A nanobody against a Planctomycetales HPt domain

The target was an HPt domain-containing protein from Planctomycetales: MSELTVMRGYVYSSLGTDLDLGELVELFVSEIPARVAKLEEAWDSRDWDSLGRAAHQLKGAAGSYGFEELTPSLRKLDHSVRMEKPEEEIDEALAEARELCSRVRASGPE

The starting binder was a nanobody of 124 residues: QVQLVESGGGLVQAGDSLTLSCAASGRTENIPIVGWFRQHPGKEREFVASILFIFDTTYYADSVKGRFTISRDDVKNMVYLQMNSLKPEDTAVYYCAAVARRSEFSEGALELYWGQGTQVTVSS

Here is the predicted structure of the unmutated complex.
Amino acid sequence: MSELTVMRGYVYSSLGTDLDLGELVELFVSEIPARVAKLEEAWDSRDWDSLGRAAHQLKGAAGSYGFEELTPSLRKLDHSVRMEKPEEEIDEALAEARELCSRVRASGPE
Amino acid sequence: QVQLVESGGGLVQAGDSLTLSCAASGRTENIPIVGWFRQHPGKEREFVASILFIFDTTYYADSVKGRFTISRDDVKNMVYLQMNSLKPEDTAVYYCAAVARRSEFSEGALELYWGQGTQVTVSS
């Protein structure tokens, strides 16, 4: 399952083909654009506290819903904010996380 | 690891209200989502409502939107389904479900845990 969660540039949940779980996973996937927008809003306003909290929240959610492949990028973002890294490093981490989140899909590979 | 107990079902008249409860034990850190499903006689289980704890967002099936409300009480580890304006087609066994890891140490796969179900019967 986990080896197949990233296929042809898409990221899939490790929860697999359980139909009832699939519906719940789809609800999480549907939230991702709004959560990425919160990251971008916090960055645009240089609100580091909000950026760190939103990154931490999304990291926890990704792990809880079986999208563990998102965790390293979100951890890097969270860490870069918490350690007060240069803005360029925070921006690079945000760009990586945004790009990876854009590839998340609910349906698993076949 | 996670146990779910539904309560509050029963026989009511069309137009009545009813509140279902889902009590969870052993769950505190490992349940990011709780949902309600129902099974009509002879049919597959269908989604009714859910709450995503991490985002604190709620979702409803179209057939119940505006009539049902899901909510939670984190202190009591309870999730509720308030059902208003009940119709005969709401008659079903209602199940509480939660997503959690099989192991507290985050080493197992995510699984759905189900309660035993509670019967709701709405008569005309």

The site was mostly helical. It combined a hydrophobic patch (target Leu15, Leu21, Leu24, Leu27, Phe28 and Tyr65), a stretch of small residues (Gly60, Ala61, Gly63 and Ser64), and polar neighbours such as Asp20, Glu31, Gln57 and Glu68. The nanobody met it with all three CDR loops and part of its framework. Residues are numbered sequentially, without an antibody scheme.

All structures and effects on binding here were computed, and experiments might disagree. Each candidate was compared with the parent sequence, the best design up to that point.

1. Mutating Leu52 to Gly in CDR2 was predicted to diminish binding. The leucine had rested against target Leu27 and Tyr65, whereas the glycine variant could not be placed reliably. Removing the side chain probably left a hydrophobic gap and loosened the loop.

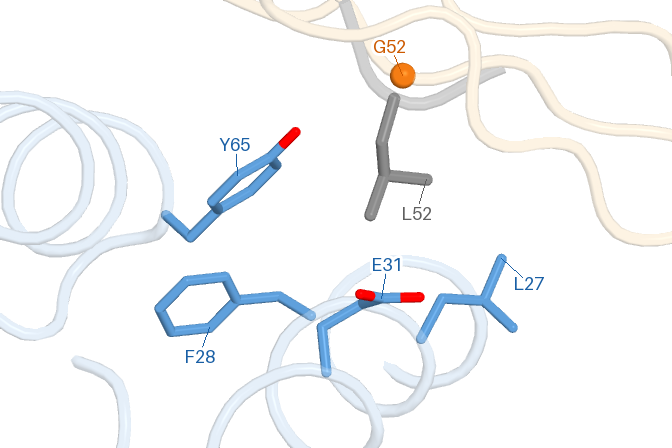
Leu52 to Gly is laid onto the earlier pose near target Leu27, Phe28, Glu31 and Tyr65, with the old side chain gray, the new orange and target residues blue. Here and below, any dashes link polar atoms that lie close in one sampled model; a bond that most other predictions lack is treated as absent in the text.

2. With Pro32 to Leu in CDR1 and Arg102 to Lys in CDR3, the modelled interface improved greatly. Proline had touched target Ser64 and Tyr65, with a backbone hydrogen bond to the latter; leucine kept only the Ser64 contact. Neither residue at 102 touched the target steadily. The pose shifted, bringing binder Ile33 against target Ser64, Phe47 against Leu24, and Leu52 against Ala61 instead of Leu27. Binder Ile54 lost its Ala61 contact and its backbone hydrogen bond to Gln57. Replacing the rigid proline may have allowed this reseating, but neither mutation was tested alone. Both entered the parent sequence.

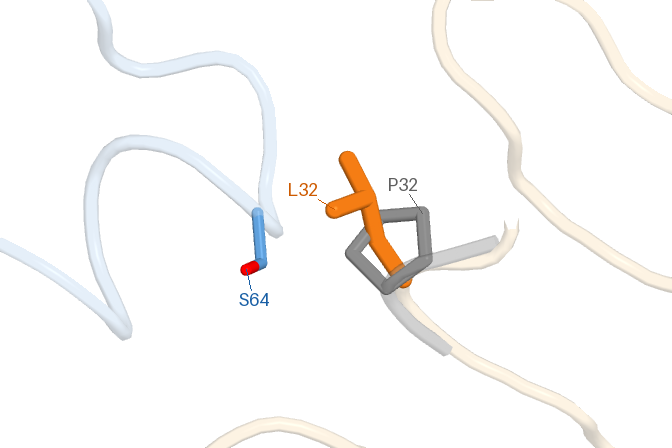
Pro32 to Leu is shown beside target Ser64, with the old binder laid onto the new pose.

3. Leu32 to Glu made a much poorer predicted binder. Glutamate stayed against target Ser64 and added a hydrogen bond to it, but binder Ile33 lost contact with target Leu24. The bond may not have repaid the cost of partly burying a charge.

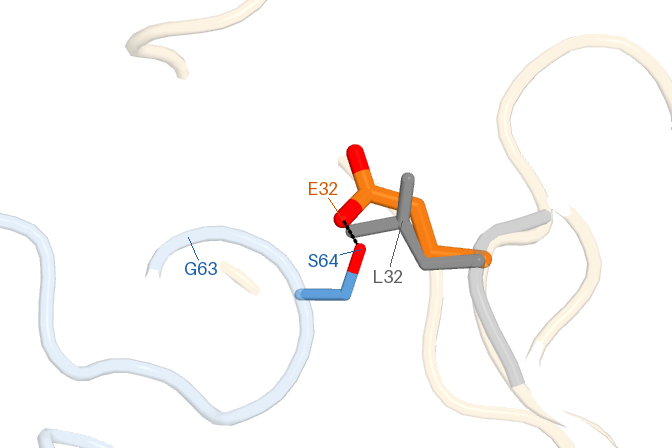
Leu32 to Glu is shown with target Gly63 and Ser64.

4. A candidate carrying Glu107 to Gln and Leu110 to Phe, both in CDR3, was predicted to bind far worse. Glutamine reached target Glu68, where glutamate had made no steady contact, and phenylalanine added target Ser14 to the existing Leu15 contact. These additions did not explain the decline. The ring may have been too bulky, but the two effects could not be separated.

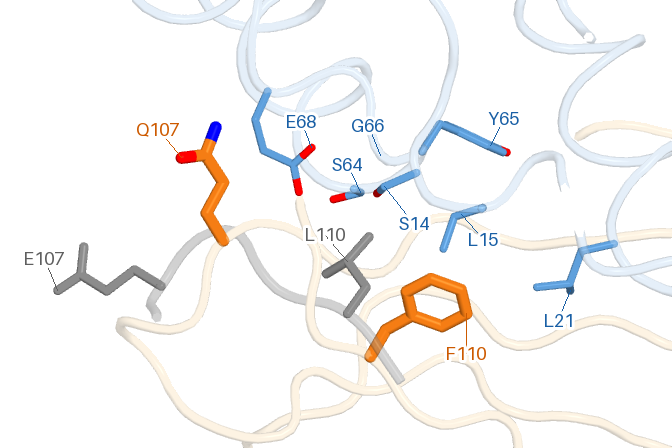
Glu107 to Gln and Leu110 to Phe are shown near target Ser14, Leu15, Tyr65 and Glu68.

5. Shortening Leu112 to Val in CDR3 was predicted to boost binding. Both side chains lay against target Leu21. Elsewhere, binder Tyr59 gained target Phe28, while binder Ile33 and Ile54 lost target Leu24 and Gly60, respectively. The smaller hydrophobic group perhaps let the surfaces settle together more comfortably. Val112 was carried forward.

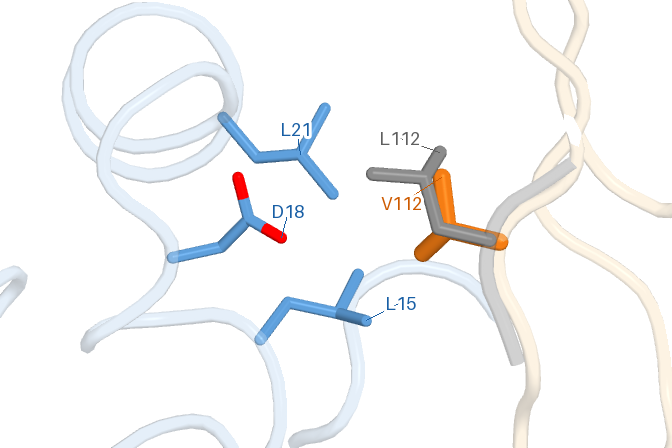
Leu112 to Val is shown with target Leu15, Asp18 and Leu21.

6. When Leu32 was mutated to Asn, the modelled interface deteriorated. Asparagine still met target Ser64, and binder Tyr59 even gained a hydrogen bond to target Arg35, so the contacts offered little explanation. Together with the glutamate result, this suggested that polar side chains suited position 32 less well than leucine.

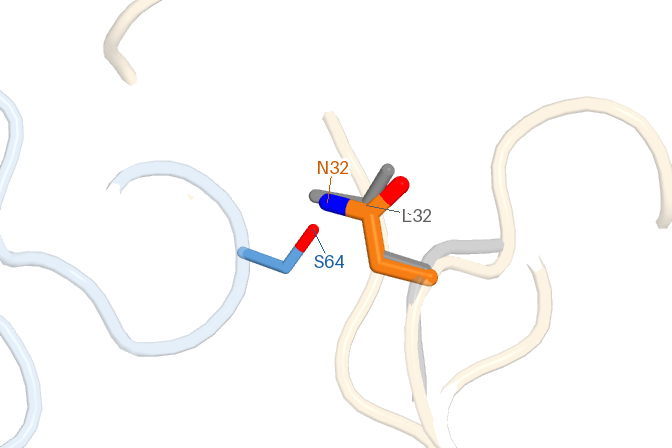
Leu32 to Asn is shown beside target Ser64.

7. Pairing Phe55 to Asn with Tyr59 to Ile in CDR2 gave a poorer predicted binder. Phenylalanine had covered target His56, Gln57 and Gly60, while asparagine only grazed Gln57. Isoleucine retained target Leu27 and Tyr65 but gave up the tyrosine's contacts with Phe28 and Glu31, including the hydrogen bond to Glu31. Both mutations removed aromatic surface, and either could have contributed.

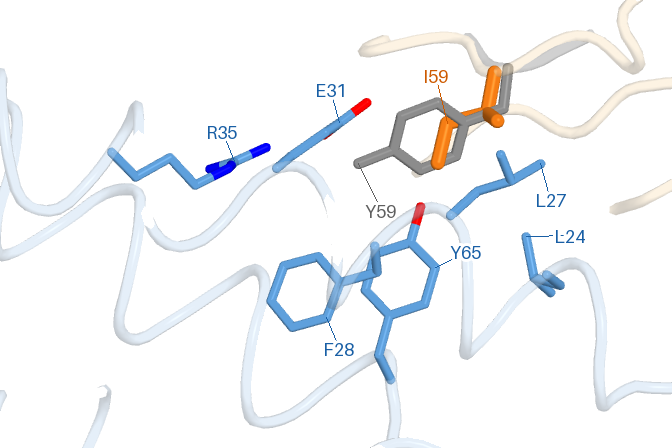
Tyr59 to Ile is shown near target Leu27, Phe28, Glu31 and Tyr65.

8. Leu110 to Gln was predicted to bind worse. Leucine had sat against target Leu15, but glutamine merely brushed Glu68. Binder Glu107 gained a salt bridge to target Arg75, and binder Ala109 gained a Leu15 contact and a backbone hydrogen bond to target Ser14, while binder Tyr59 lost target Phe28. The new interactions apparently did not replace a well-fitted pair of leucines.

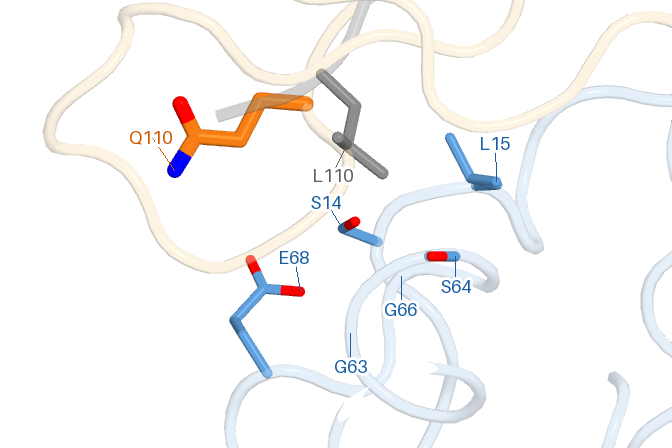
Leu110 to Gln is shown near target Ser14, Leu15 and Glu68.

9. Mutating Val99 to Gly in CDR3 sharply diminished predicted binding. Valine had touched target Leu15; with glycine, no dependable binding arrangement emerged. The valine probably both covered hydrophobic surface and steadied the base of the loop.

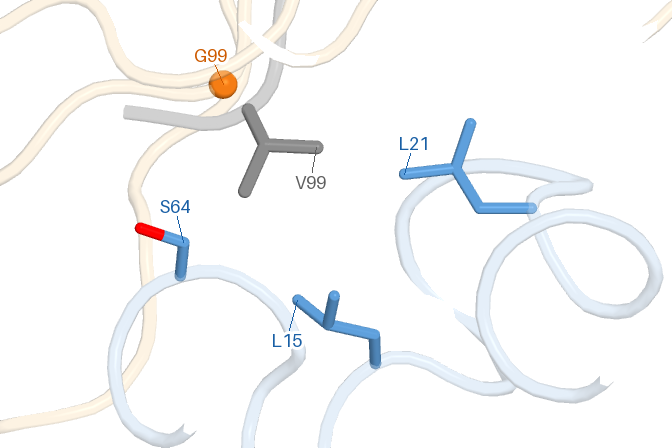
Val99 to Gly is shown with target Leu15, Leu21 and Ser64.

10. With Val99 to Met, the modelled interface deteriorated severely. Methionine reached target Leu21 and Leu24 but left Leu15. Hydrophobicity alone was evidently insufficient, and a long, flexible side chain may have filled this space less well than a compact, branched one.

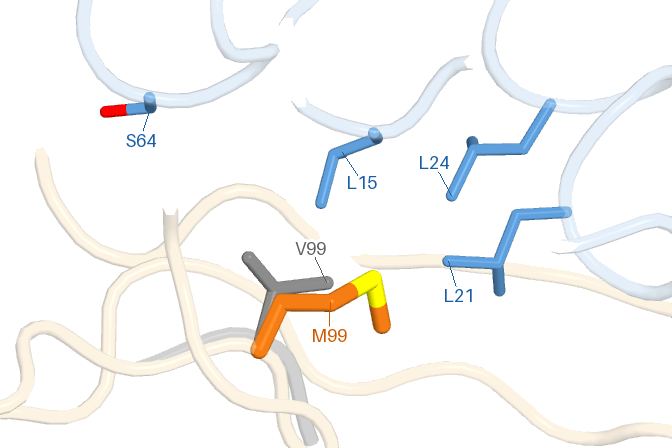
Val99 to Met is shown with target Leu15, Leu21, Leu24 and Ser64.

11. Phe55 to Arg was predicted to bind much worse. The ring's contacts with target His56, Gln57 and Gly60 gave way to a complex whose arrangement was uncertain. A glycine in a helix leaves a flat spot that an aromatic ring can cover, and flexible, charged arginine was probably a poor substitute.

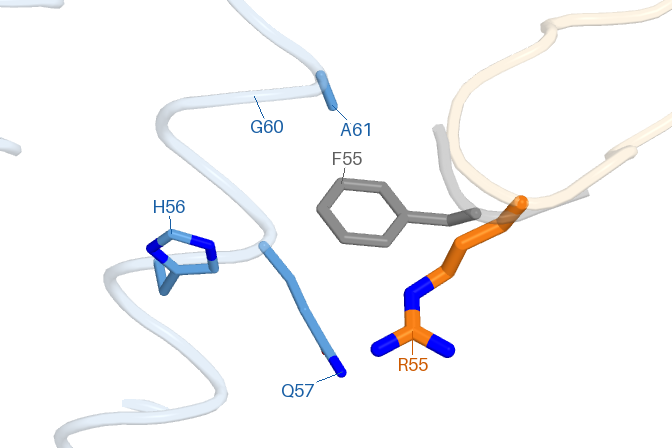
Phe55 to Arg is shown with target His56, Gln57, Gly60 and Ala61.

12. Combining Leu32 to Phe with Val99 to Ile produced a far poorer predicted binder. Phenylalanine kept the contact with target Ser64, and isoleucine added target Leu21 to Leu15. Binder Arg101 gained a salt bridge to target Glu68 and a hydrogen bond to the Gly63 backbone, while binder Leu52 lost target Tyr65. These contacts did not account for so large a drop, and this candidate alone could not show which mutation caused it.

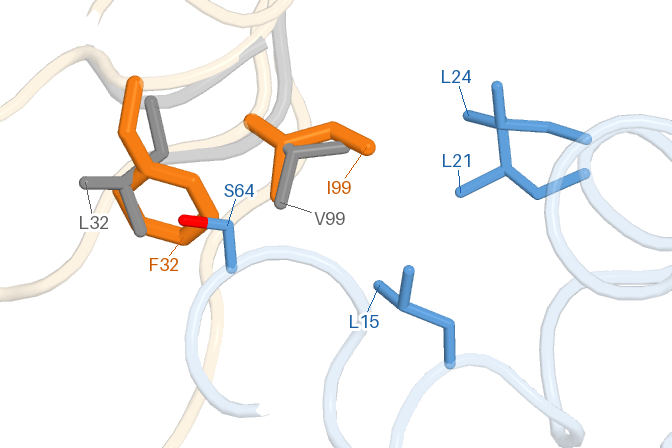
Leu32 to Phe and Val99 to Ile are shown with target Leu15, Leu21, Leu24 and Ser64.

13. Tyr59 to Asn left predicted binding essentially unchanged, and the parent sequence stood. Tyrosine had touched target Leu27, Phe28, Glu31 and Tyr65 and hydrogen-bonded to Glu31, yet asparagine came only faintly into contact with Leu27, Glu31 and Tyr65. The tyrosine seemed to contribute less than its broad footprint implied. That cast suspicion on Phe55 to Asn in candidate 7, although the residue at 59 differed there.

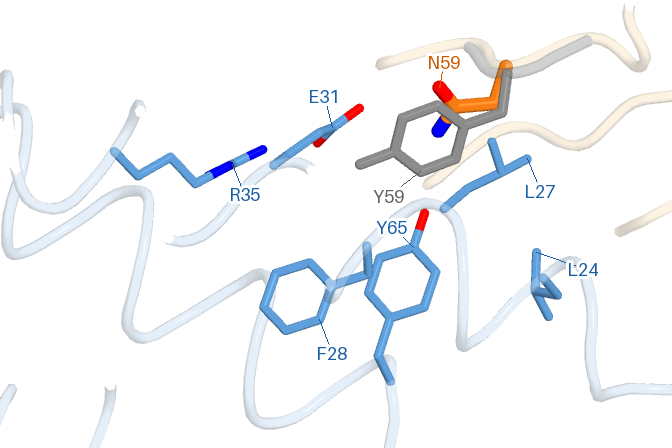
Tyr59 to Asn is shown near target Leu27, Phe28, Glu31 and Tyr65.

14. Ser50 to Met and Tyr59 to Lys, both in CDR2, were together predicted to diminish binding greatly. Serine had lightly touched target Leu24, and tyrosine had spanned the patch around target Leu27, but the candidate had no trustworthy pose. Methionine may have crowded the interface, or lysine may have brought charge too near hydrophobic residues; neither was tested alone.

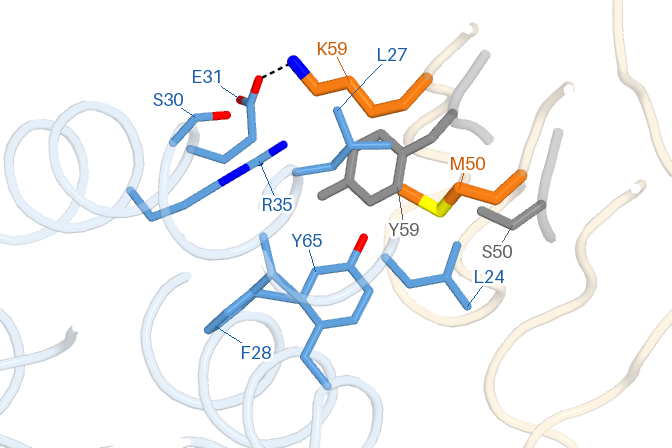
Ser50 to Met and Tyr59 to Lys are shown near target Leu24, Leu27, Phe28, Glu31 and Tyr65.

15. Val99 to Ile on its own made a better predicted binder and joined the parent sequence. Isoleucine held target Leu15 and added Leu21, although binder Leu52 lost target Tyr65. It preserved valine's branching next to the backbone, which glycine and methionine lacked, and its extra carbon plausibly filled space between the two leucines. By implication, the decline in candidate 12 came from Phe32, alone or in combination with Ile99.

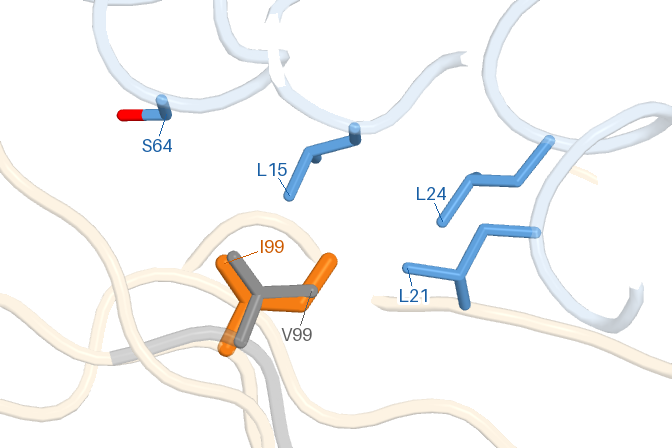
Val99 to Ile is shown with target Leu15, Leu21, Leu24 and Ser64.

16. Leu110 to Ile was predicted to bind far worse. Isoleucine still touched target Leu15, and the only other change in contacts was that binder Tyr59 lost target Phe28, which hardly explained the size of the effect. Since the two side chains are isomers, this position probably depended on shape as well as hydrophobicity.

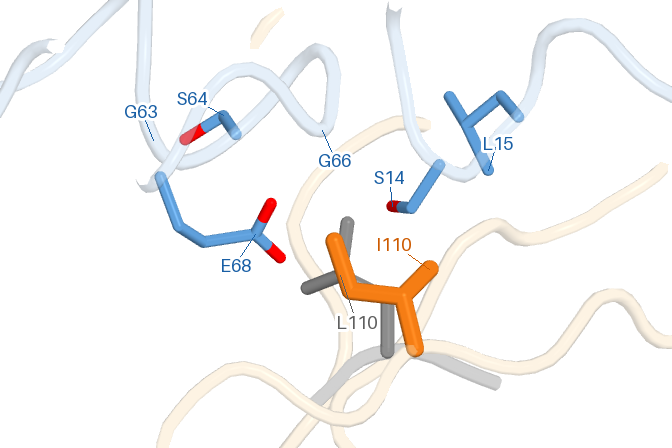
Leu110 to Ile is shown near target Ser14, Leu15, Ser64 and Glu68.

17. The modelled interface deteriorated with Leu52 to Asn. Leucine had rested on target Ala61, whereas asparagine only skimmed Ser64 and Tyr65. As with glycine earlier, the likely cost was the loss of a nonpolar side chain that filled this part of the interface.

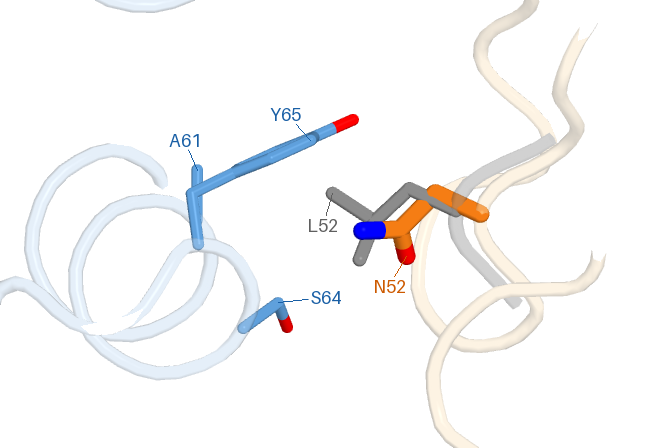
Leu52 to Asn is shown with target Ala61, Ser64 and Tyr65.

18. Phe55 to Arg together with Tyr59 to Gln was predicted to diminish binding. Arginine kept only target Gln57, losing His56 and Gly60. Glutamine kept only target Leu27, losing Leu24, Phe28, Tyr65 and the hydrogen-bonded Glu31. Binder Leu52 regained target Tyr65 and binder Ile99 reached target Leu24, apparently without making up the difference. Arg55 was the likelier culprit, given its earlier result, although Gln59 was never tested alone.

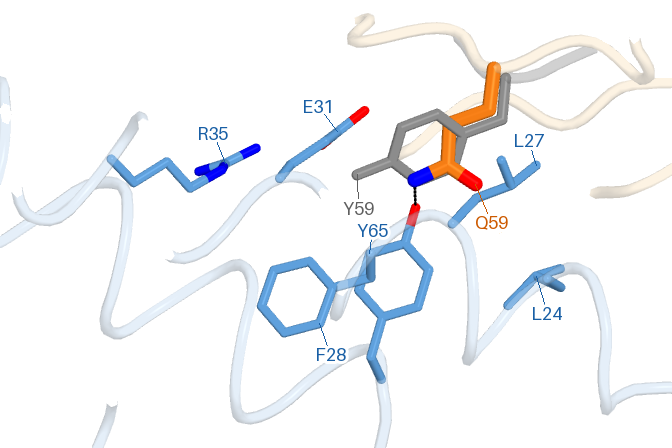
Tyr59 to Gln is shown near target Leu24, Leu27, Phe28, Glu31 and Tyr65.

The best design was candidate 15, which carried Pro32 to Leu, Val99 to Ile, Arg102 to Lys and Leu112 to Val. It was predicted to bind far better than the starting nanobody, with a confidently modelled interface.

Its sequence was: QVQLVESGGGLVQAGDSLTLSCAASGRTENILIVGWFRQHPGKEREFVASILFIFDTTYYADSVKGRFTISRDDVKNMVYLQMNSLKPEDTAVYYCAAIARKSEFSEGALEVYWGQGTQVTVSS

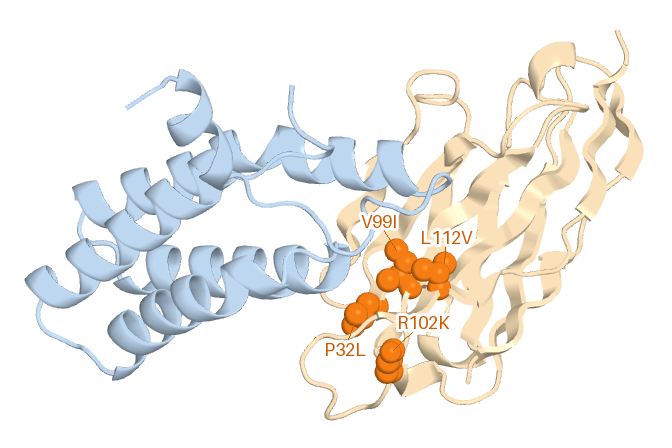
The final complex is shown with the target pale blue, the binder pale orange and the side chains that differ from the start as orange spheres.

For this target, the predictions favored closely fitted hydrophobic side chains. In CDR3, that meant the compact, branched Ile99 against target Leu15 and Leu21, leucine specifically at 110 against Leu15, and valine over leucine at 112. In CDR2, they favored nonpolar Leu52 against target Ala61 and aromatic Phe55 over His56, Gln57 and Gly60. In CDR1, Leu32 was preferred beside target Ser64. Binder Tyr59 made broad contacts but could give way to asparagine at little predicted cost. The framework completed the modelled interface, though it was never varied: binder Phe37 met target Asp20 and Leu21, Phe47 met Glu23, Leu24 and Leu27, Trp114 met Asp20, and Arg45 formed a salt bridge with Asp20.

The predictions disfavored glycine at binder positions 52 and 99, the polar or charged replacements tried at 32, 52, 55 and 110, and hydrophobic residues of unsuitable shape, such as Met99, Ile110 and probably Phe32. Added hydrogen bonds and salt bridges repeatedly accompanied poorer predicted binders, so the fit of each side chain was a better guide than the number of contacts it made.